The target was a Knr4/Smi1-like domain-containing protein from Gammaproteobacteria.

Target sequence: MNSIDLFVKNWGSKSVMVPIKDHDIKELESKLNIFVPDSYKYLISTYGLVHTPNVLTKICDLSSELSEVQDFLSLEDIFSLSKLYEMTGMPKGHILFASDCKGNMFCFKLTDCARQKTDVPVWFFDHDLCTVNKVSQSFIGWLEEFNAL

Starting minibinder: SSIEELFELFDPVLTEEVKEEIKEIIRIYGSFPPEERSEFRKFMAEVLEEAAEELREEGEDEADDDELEELLRELLRRLYEFLLEIKERRQQ

Predicted structure:
Amino acid sequence: MNSIDLFVKNWGSKSVMVPIKDHDIKELESKLNIFVPDSYKYLISTYGLVHTPNVLTKICDLSSELSEVQDFLSLEDIFSLSKLYEMTGMPKGHILFASDCKGNMFCFKLTDCARQKTDVPVWFFDHDLCTVNKVSQSFIGWLEEFNAL
Amino acid sequence: SSIEELFELFDPVLTEEVKEEIKEIIRIYGSFPPEERSEFRKFMAEVLEEAAEELREEGEDEADDDELEELLRELLRRLYEFLLEIKERRQQ
């Protein structure tokens, strides 16, 4: 079982898991002129838009400093949310893909998506502080942090 | 995209007051459970598409800053009111 499958097994809600079709992902890539990392593509094309509501409880119980993830954004929402967040001070050049329980965002950098890659760093935008910080060197490594909780 | 073009037109009218209104919308949005956040995102996409179509019909180059500011304030008012409707439903 790979780290992505394990993440979904450990944390994924059972309510709805409708895989995102490959042609919808390619349409997003064309509209944004990017290549999403293969690791992220695997997650959404295998499991869909995963909701992980119990990560927060575990992080709080452990007093962990890991930023919790609650849900993955729909492909349609990526366009509208990105611009809204830029209007409040988020630096340009990011692709939002997931959120925490407070509306902070996990994102990829556009420059890391200029060509097809298996994996890329994960960044976190805190909308209260208006800061962007790298939280993992890779998407797979980021999921492994949740698997280690 | 037409939504990207819409936000570029709003850049000149992003006053500090407008930015604070957007931040308040984000704070309220982030406080909701995932289902309600998804509901808001769907509504926001619909409102943005309506605004973009309105500007296309009027000619984007013909709208002045006052008209753009009014459109932006109306868009933000609709978003804020929708968030409040969700909040009220949760309390019932």

All structures and binding effects here were computed and would need experimental confirmation.

Swapping Arg37Met and Leu48Pro into the starting binder was predicted to weaken binding greatly. No reliable complex emerged. Arg37 had formed a salt bridge with target Asp71 and a hydrogen bond to the backbone of target Asp100, which methionine could not replace. Leu48 had only grazed the target, but proline there may have disrupted helix 3. The starting binder remained the parent sequence, the base for further swaps.

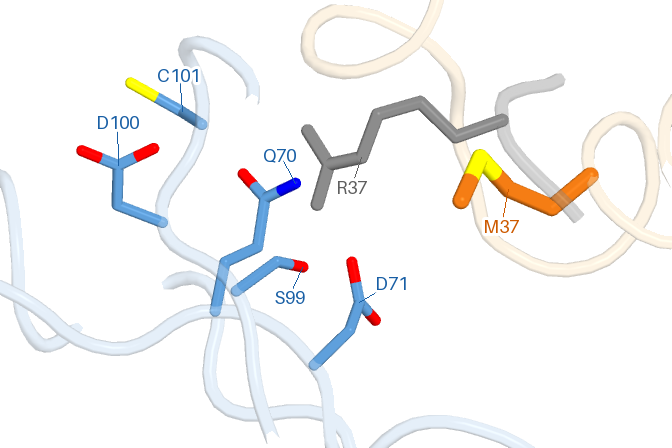
Arg37Met near target Asp71, Asp100 and Cys101, with the old side chain gray, the new one orange and target residues blue. Dashes in these pictures mark polar contacts in a single prediction; the discussion ignores those that don't recur across predictions.

With Ile3Glu and Ala45Arg, the design came out far ahead of the parent sequence in predicted binding. Neither original residue had held a steady contact. Glu3 now formed a salt bridge with target Lys31 and lay against target Phe79, while Arg45 paired with target Glu76 and Asp77. Matching charges at both sites probably helped, though their shares were unresolved. Both swaps were kept.

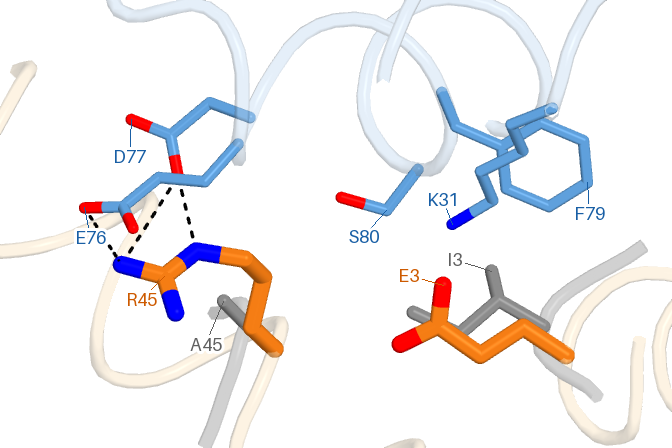
Ile3Glu and Ala45Arg with target Lys31, Glu76, Asp77 and Phe79.

Under Asp11Glu and Tyr29Leu, computed affinity moved sharply downward. Position 11 lost its faint contact with target Lys92. In helix 2, Tyr29 had rested on target Leu81, which the shorter leucine scarcely reached. Binder Arg37 also lost its hydrogen bond to the target Asp100 backbone, so the interface may have shifted. Neither swap was retained.

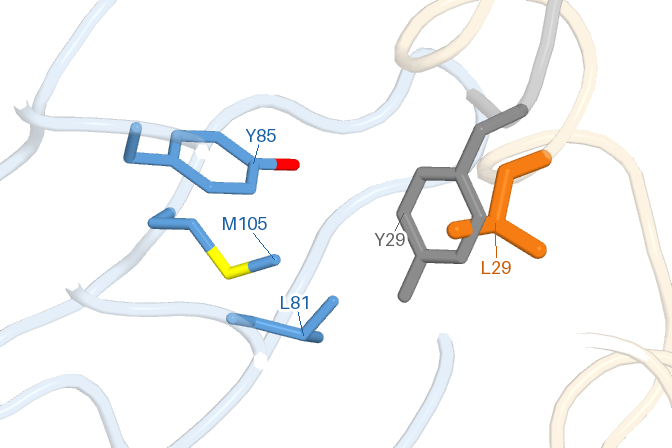
Tyr29Leu beside target Leu81, Tyr85 and Met105.

The Glu3Gln and Arg41Lys variant bound far less strongly than the parent sequence in the model. Neutral Gln3 gave up the salt bridge to target Lys31 and most of the contact with target Phe79. Lys41, in helix 3, preserved arginine's contacts with target Asp77 and Leu81. The missing charge at position 3 was the more visible explanation, although it was not isolated. The parent sequence stood.

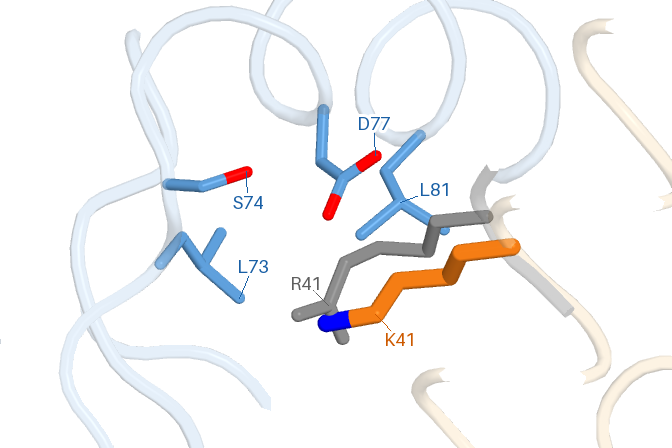
Arg41Lys among target Leu73, Asp77 and Leu81.

The Ile26Val and Pro34Ala design was expected to bind about as strongly as the parent sequence. Val26, in helix 2, still fitted against target Leu84, Tyr85, Thr88 and His127, so a slightly smaller branched side chain seemed sufficient. Ala34 only brushed target Gln70 and Asp71, where proline had sat closely, with little apparent cost. The swaps were not carried forward.

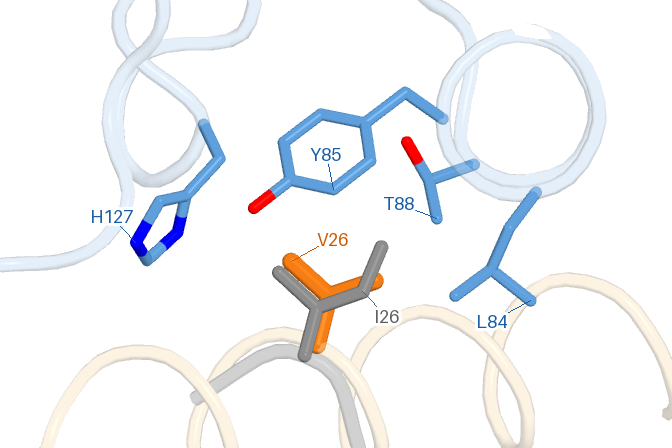
Ile26Val facing target Leu84, Tyr85, Thr88 and His127.

Ser38Arg with Met44Phe improved predicted binding. Position 38 had no stable target contact before or after. In helix 3, Phe44 kept methionine's contacts with target Ser80 and Leu84 but lost target Leu81, while binder Arg41 gained target Leu73. The rigid ring may have suited this largely nonpolar surface, or Arg38 may have attracted nearby acids from a distance. This design became the parent sequence.

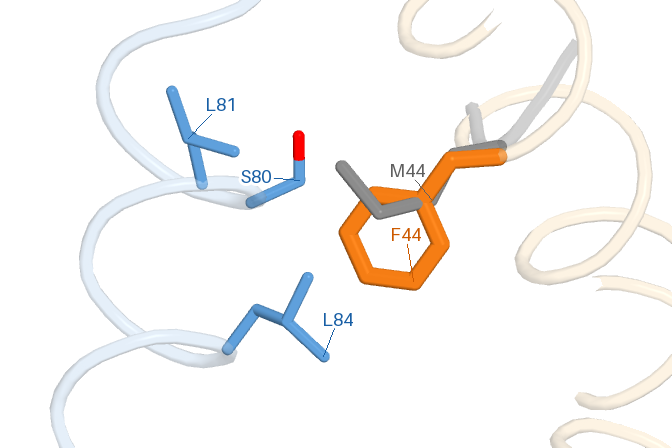
Met44Phe against target Ser80, Leu81 and Leu84.

When Glu4Phe and Tyr29Asn were modelled, the design fell far behind the parent sequence. Phe4 kept the contact with target Phe79 and added target Lys83, but neighboring binder Phe7 lost its hold on target Phe79. Small, polar Asn29 no longer reached target Leu81. As with leucine earlier, removing the Tyr29 ring may have been costly. Both swaps were dropped.

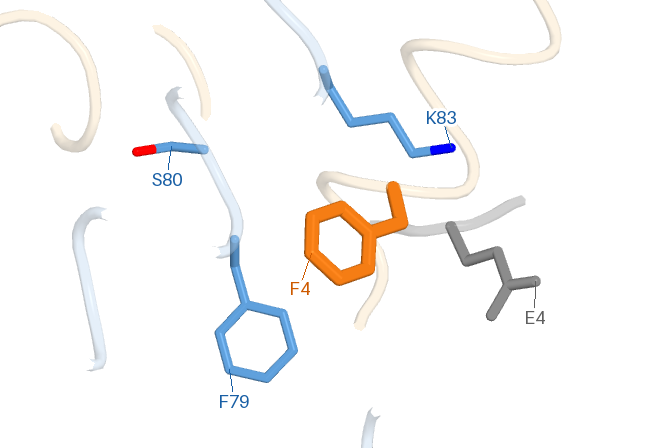
Glu4Phe near target Phe79, Ser80 and Lys83.

Under Glu5Arg and Ile22Ala, the binder's predicted affinity rose. Position 5 stayed off the interface. Ala22, in helix 2, retained target Met87 and Thr88 but gave up target Leu84. New contacts appeared elsewhere: binder Asp11 formed a salt bridge with target Lys92, binder Lys19 met target Thr88, and binder Arg37 hydrogen-bonded to target Ser99. A smaller residue may have let the helix settle closer, though an effect of the charge reversal could not be excluded. Both swaps entered the parent sequence.

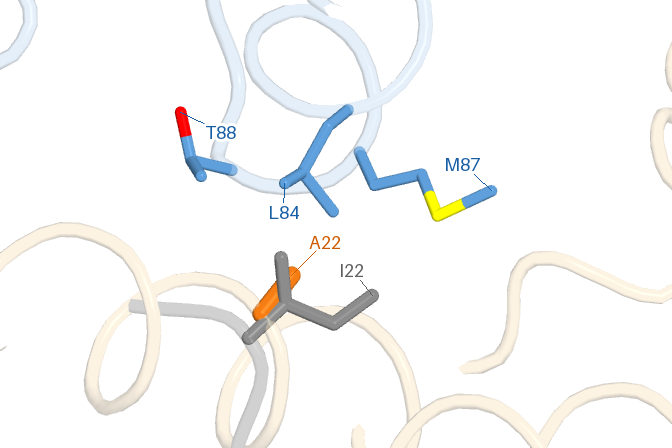
Ile22Ala beside target Leu84, Met87 and Thr88.

For Arg27Met with Pro34Met, computed binding was about as strong as for the parent sequence. Either residue at position 27 only skimmed target His127. Met34 kept target Asp71 and traded target Gln70 for His51. Binder Arg37 lost its hydrogen bonds to target Ser99, Asp100 and Cys101, and the contacts did not explain why this cost so little. The parent sequence was unchanged.

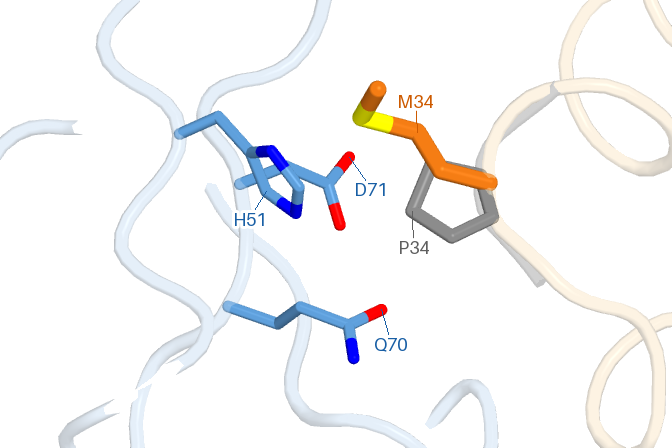
Pro34Met with target His51, Gln70 and Asp71.

The Ser1Glu and Ile26Phe design was predicted to bind much less strongly. It gave no dependable binding arrangement. Terminal Ser1 had made only glancing contact with target Lys31, whereas Ile26 had been nestled among target Leu84, Tyr85, Thr88 and His127. That site had accepted valine, so phenylalanine was plausibly too bulky. The swaps were discarded.

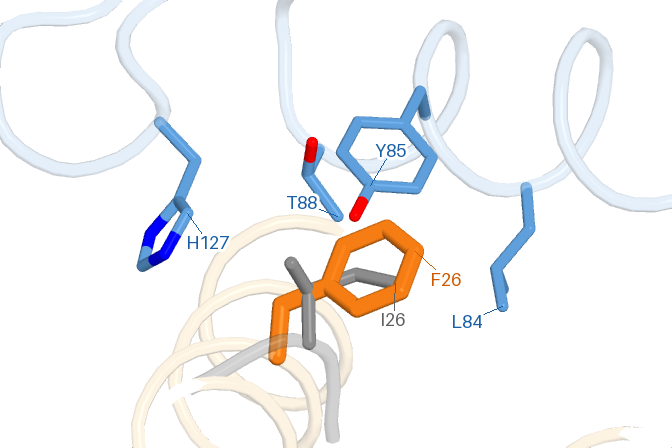
Ile26Phe among target Leu84, Tyr85, Thr88 and His127.

Ala22Gly with Phe40Met greatly weakened binding in the model. Gly22 lost target Met87 and hardly reached target Thr88, and Met40 loosened the contact that phenylalanine had made with target Leu84. Both swaps thinned the nonpolar packing, and glycine may also have destabilized helix 2. The parent sequence was retained.

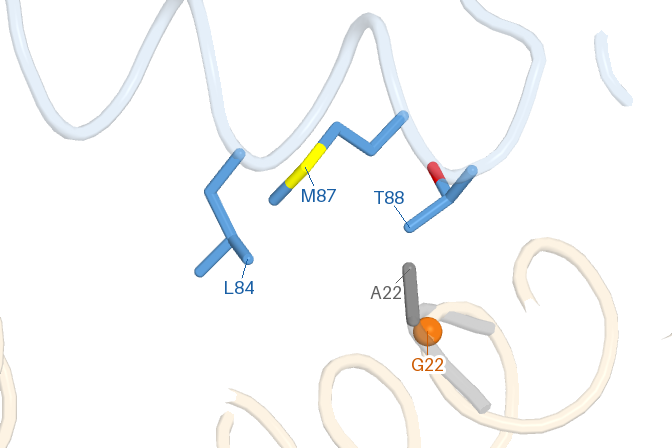
Ala22Gly near target Leu84, Met87 and Thr88.

With Phe7Tyr and Tyr29Pro, predicted binding came out far behind the parent sequence. The complex could not be modelled with confidence. Phe7, in helix 1, had lain against target Phe79, Lys83 and Met87, where an added hydroxyl might have been hard to accommodate. Pro29 removed the ring that had touched target Leu81 and probably distorted helix 2. Neither swap was kept.

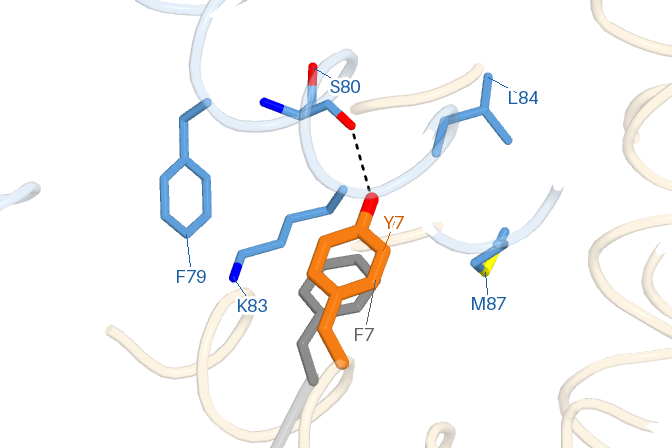
Phe7Tyr with target Phe79, Lys83 and Met87.

Under Phe7Asn and Arg41Leu, modelled affinity dropped steeply. Asn7 hydrogen-bonded to target Glu86 and the backbone of target Lys83, but lost target Phe79 and Met87. Leu41 still touched target Asp77 and Leu81, without the salt bridge to the former or the contact with target Leu73. The new hydrogen bonds apparently could not offset the lost packing and charge pairing. This design was set aside.

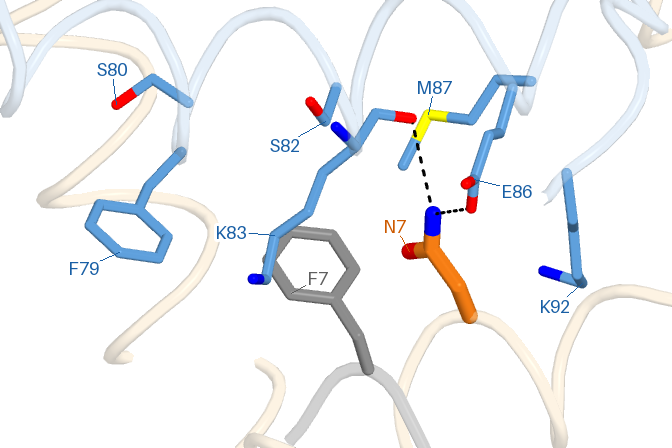
Phe7Asn near target Phe79, Lys83, Glu86 and Met87.

The Glu3Asp and Arg37Lys variant bound about as strongly as the parent sequence, by prediction. Asp3 maintained the contacts with target Lys31 and Phe79, suggesting that charge mattered more than length there. Lys37 kept the hydrogen bond to the target Cys101 backbone but lost arginine's links to target Gln70, Asp71, Ser99 and Asp100. That network seemed partly dispensable, at least with a positive charge still present. The parent sequence stayed in place.

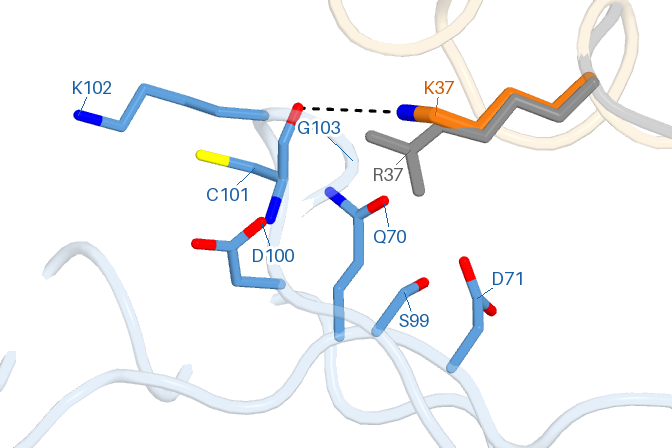
Arg37Lys among target Gln70, Asp71, Ser99, Asp100 and Cys101.

The Glu4Lys and Ser31Leu design was expected to bind about as well as the parent sequence. Lys4 rested on target Phe79 as glutamate had, suggesting that this contact was indifferent to charge. Leu31 lost only serine's marginal contact with target Lys102. Neither swap was adopted.

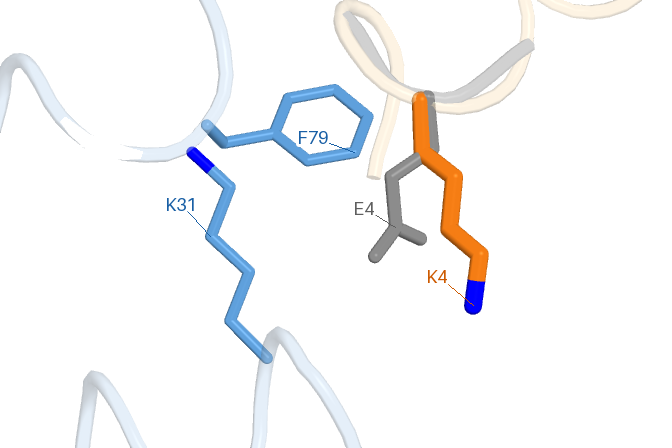
Glu4Lys beside target Lys31 and Phe79.

The best design overall carried Ile3Glu, Glu5Arg, Ile22Ala, Ser38Arg, Met44Phe and Ala45Arg. It had a confidently modelled interface and far better predicted binding than the starting binder.

Final sequence: SSEERLFELFDPVLTEEVKEEAKEIIRIYGSFPPEERREFRKFFREVLEEAAEELREEGEDEADDDELEELLRELLRRLYEFLLEIKERRQQ

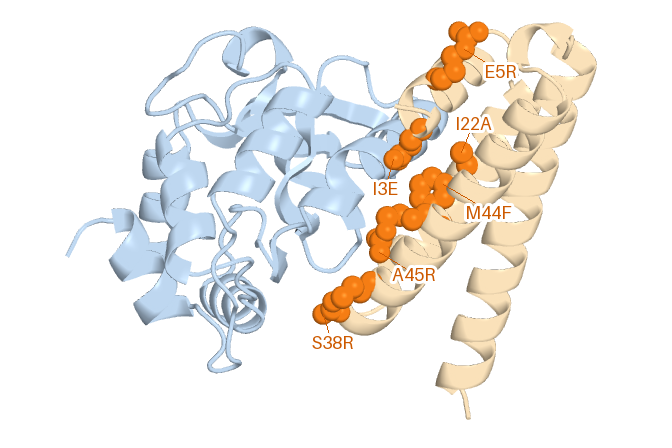
The final complex, with the target pale blue, the binder pale orange and side chains that differ from the start as orange spheres.

The predictions favored a nonpolar binder face along the target helix spanning Phe79 to Thr88. That meant aromatic residues at binder positions 7, 29, 40 and 44, alanine at 22, and isoleucine or valine at 26. Around this face, they favored complementary charges: an acid at binder position 3 for target Lys31, Asp11 for target Lys92, arginines at 41 and 45 for the target's Glu76 and Asp77 patch, and arginine or lysine at 37 near target Asp71 and Cys101. Binder positions 27, 31 and 34 appeared permissive.

The predictions argued against proline within binder helices, glycine at 22, a bulky ring at 26, added polarity at 7, neutralizing 3, and replacing Tyr29, Phe40 or Arg41. Because every design changed a pair of residues, each single-position preference remained an inference.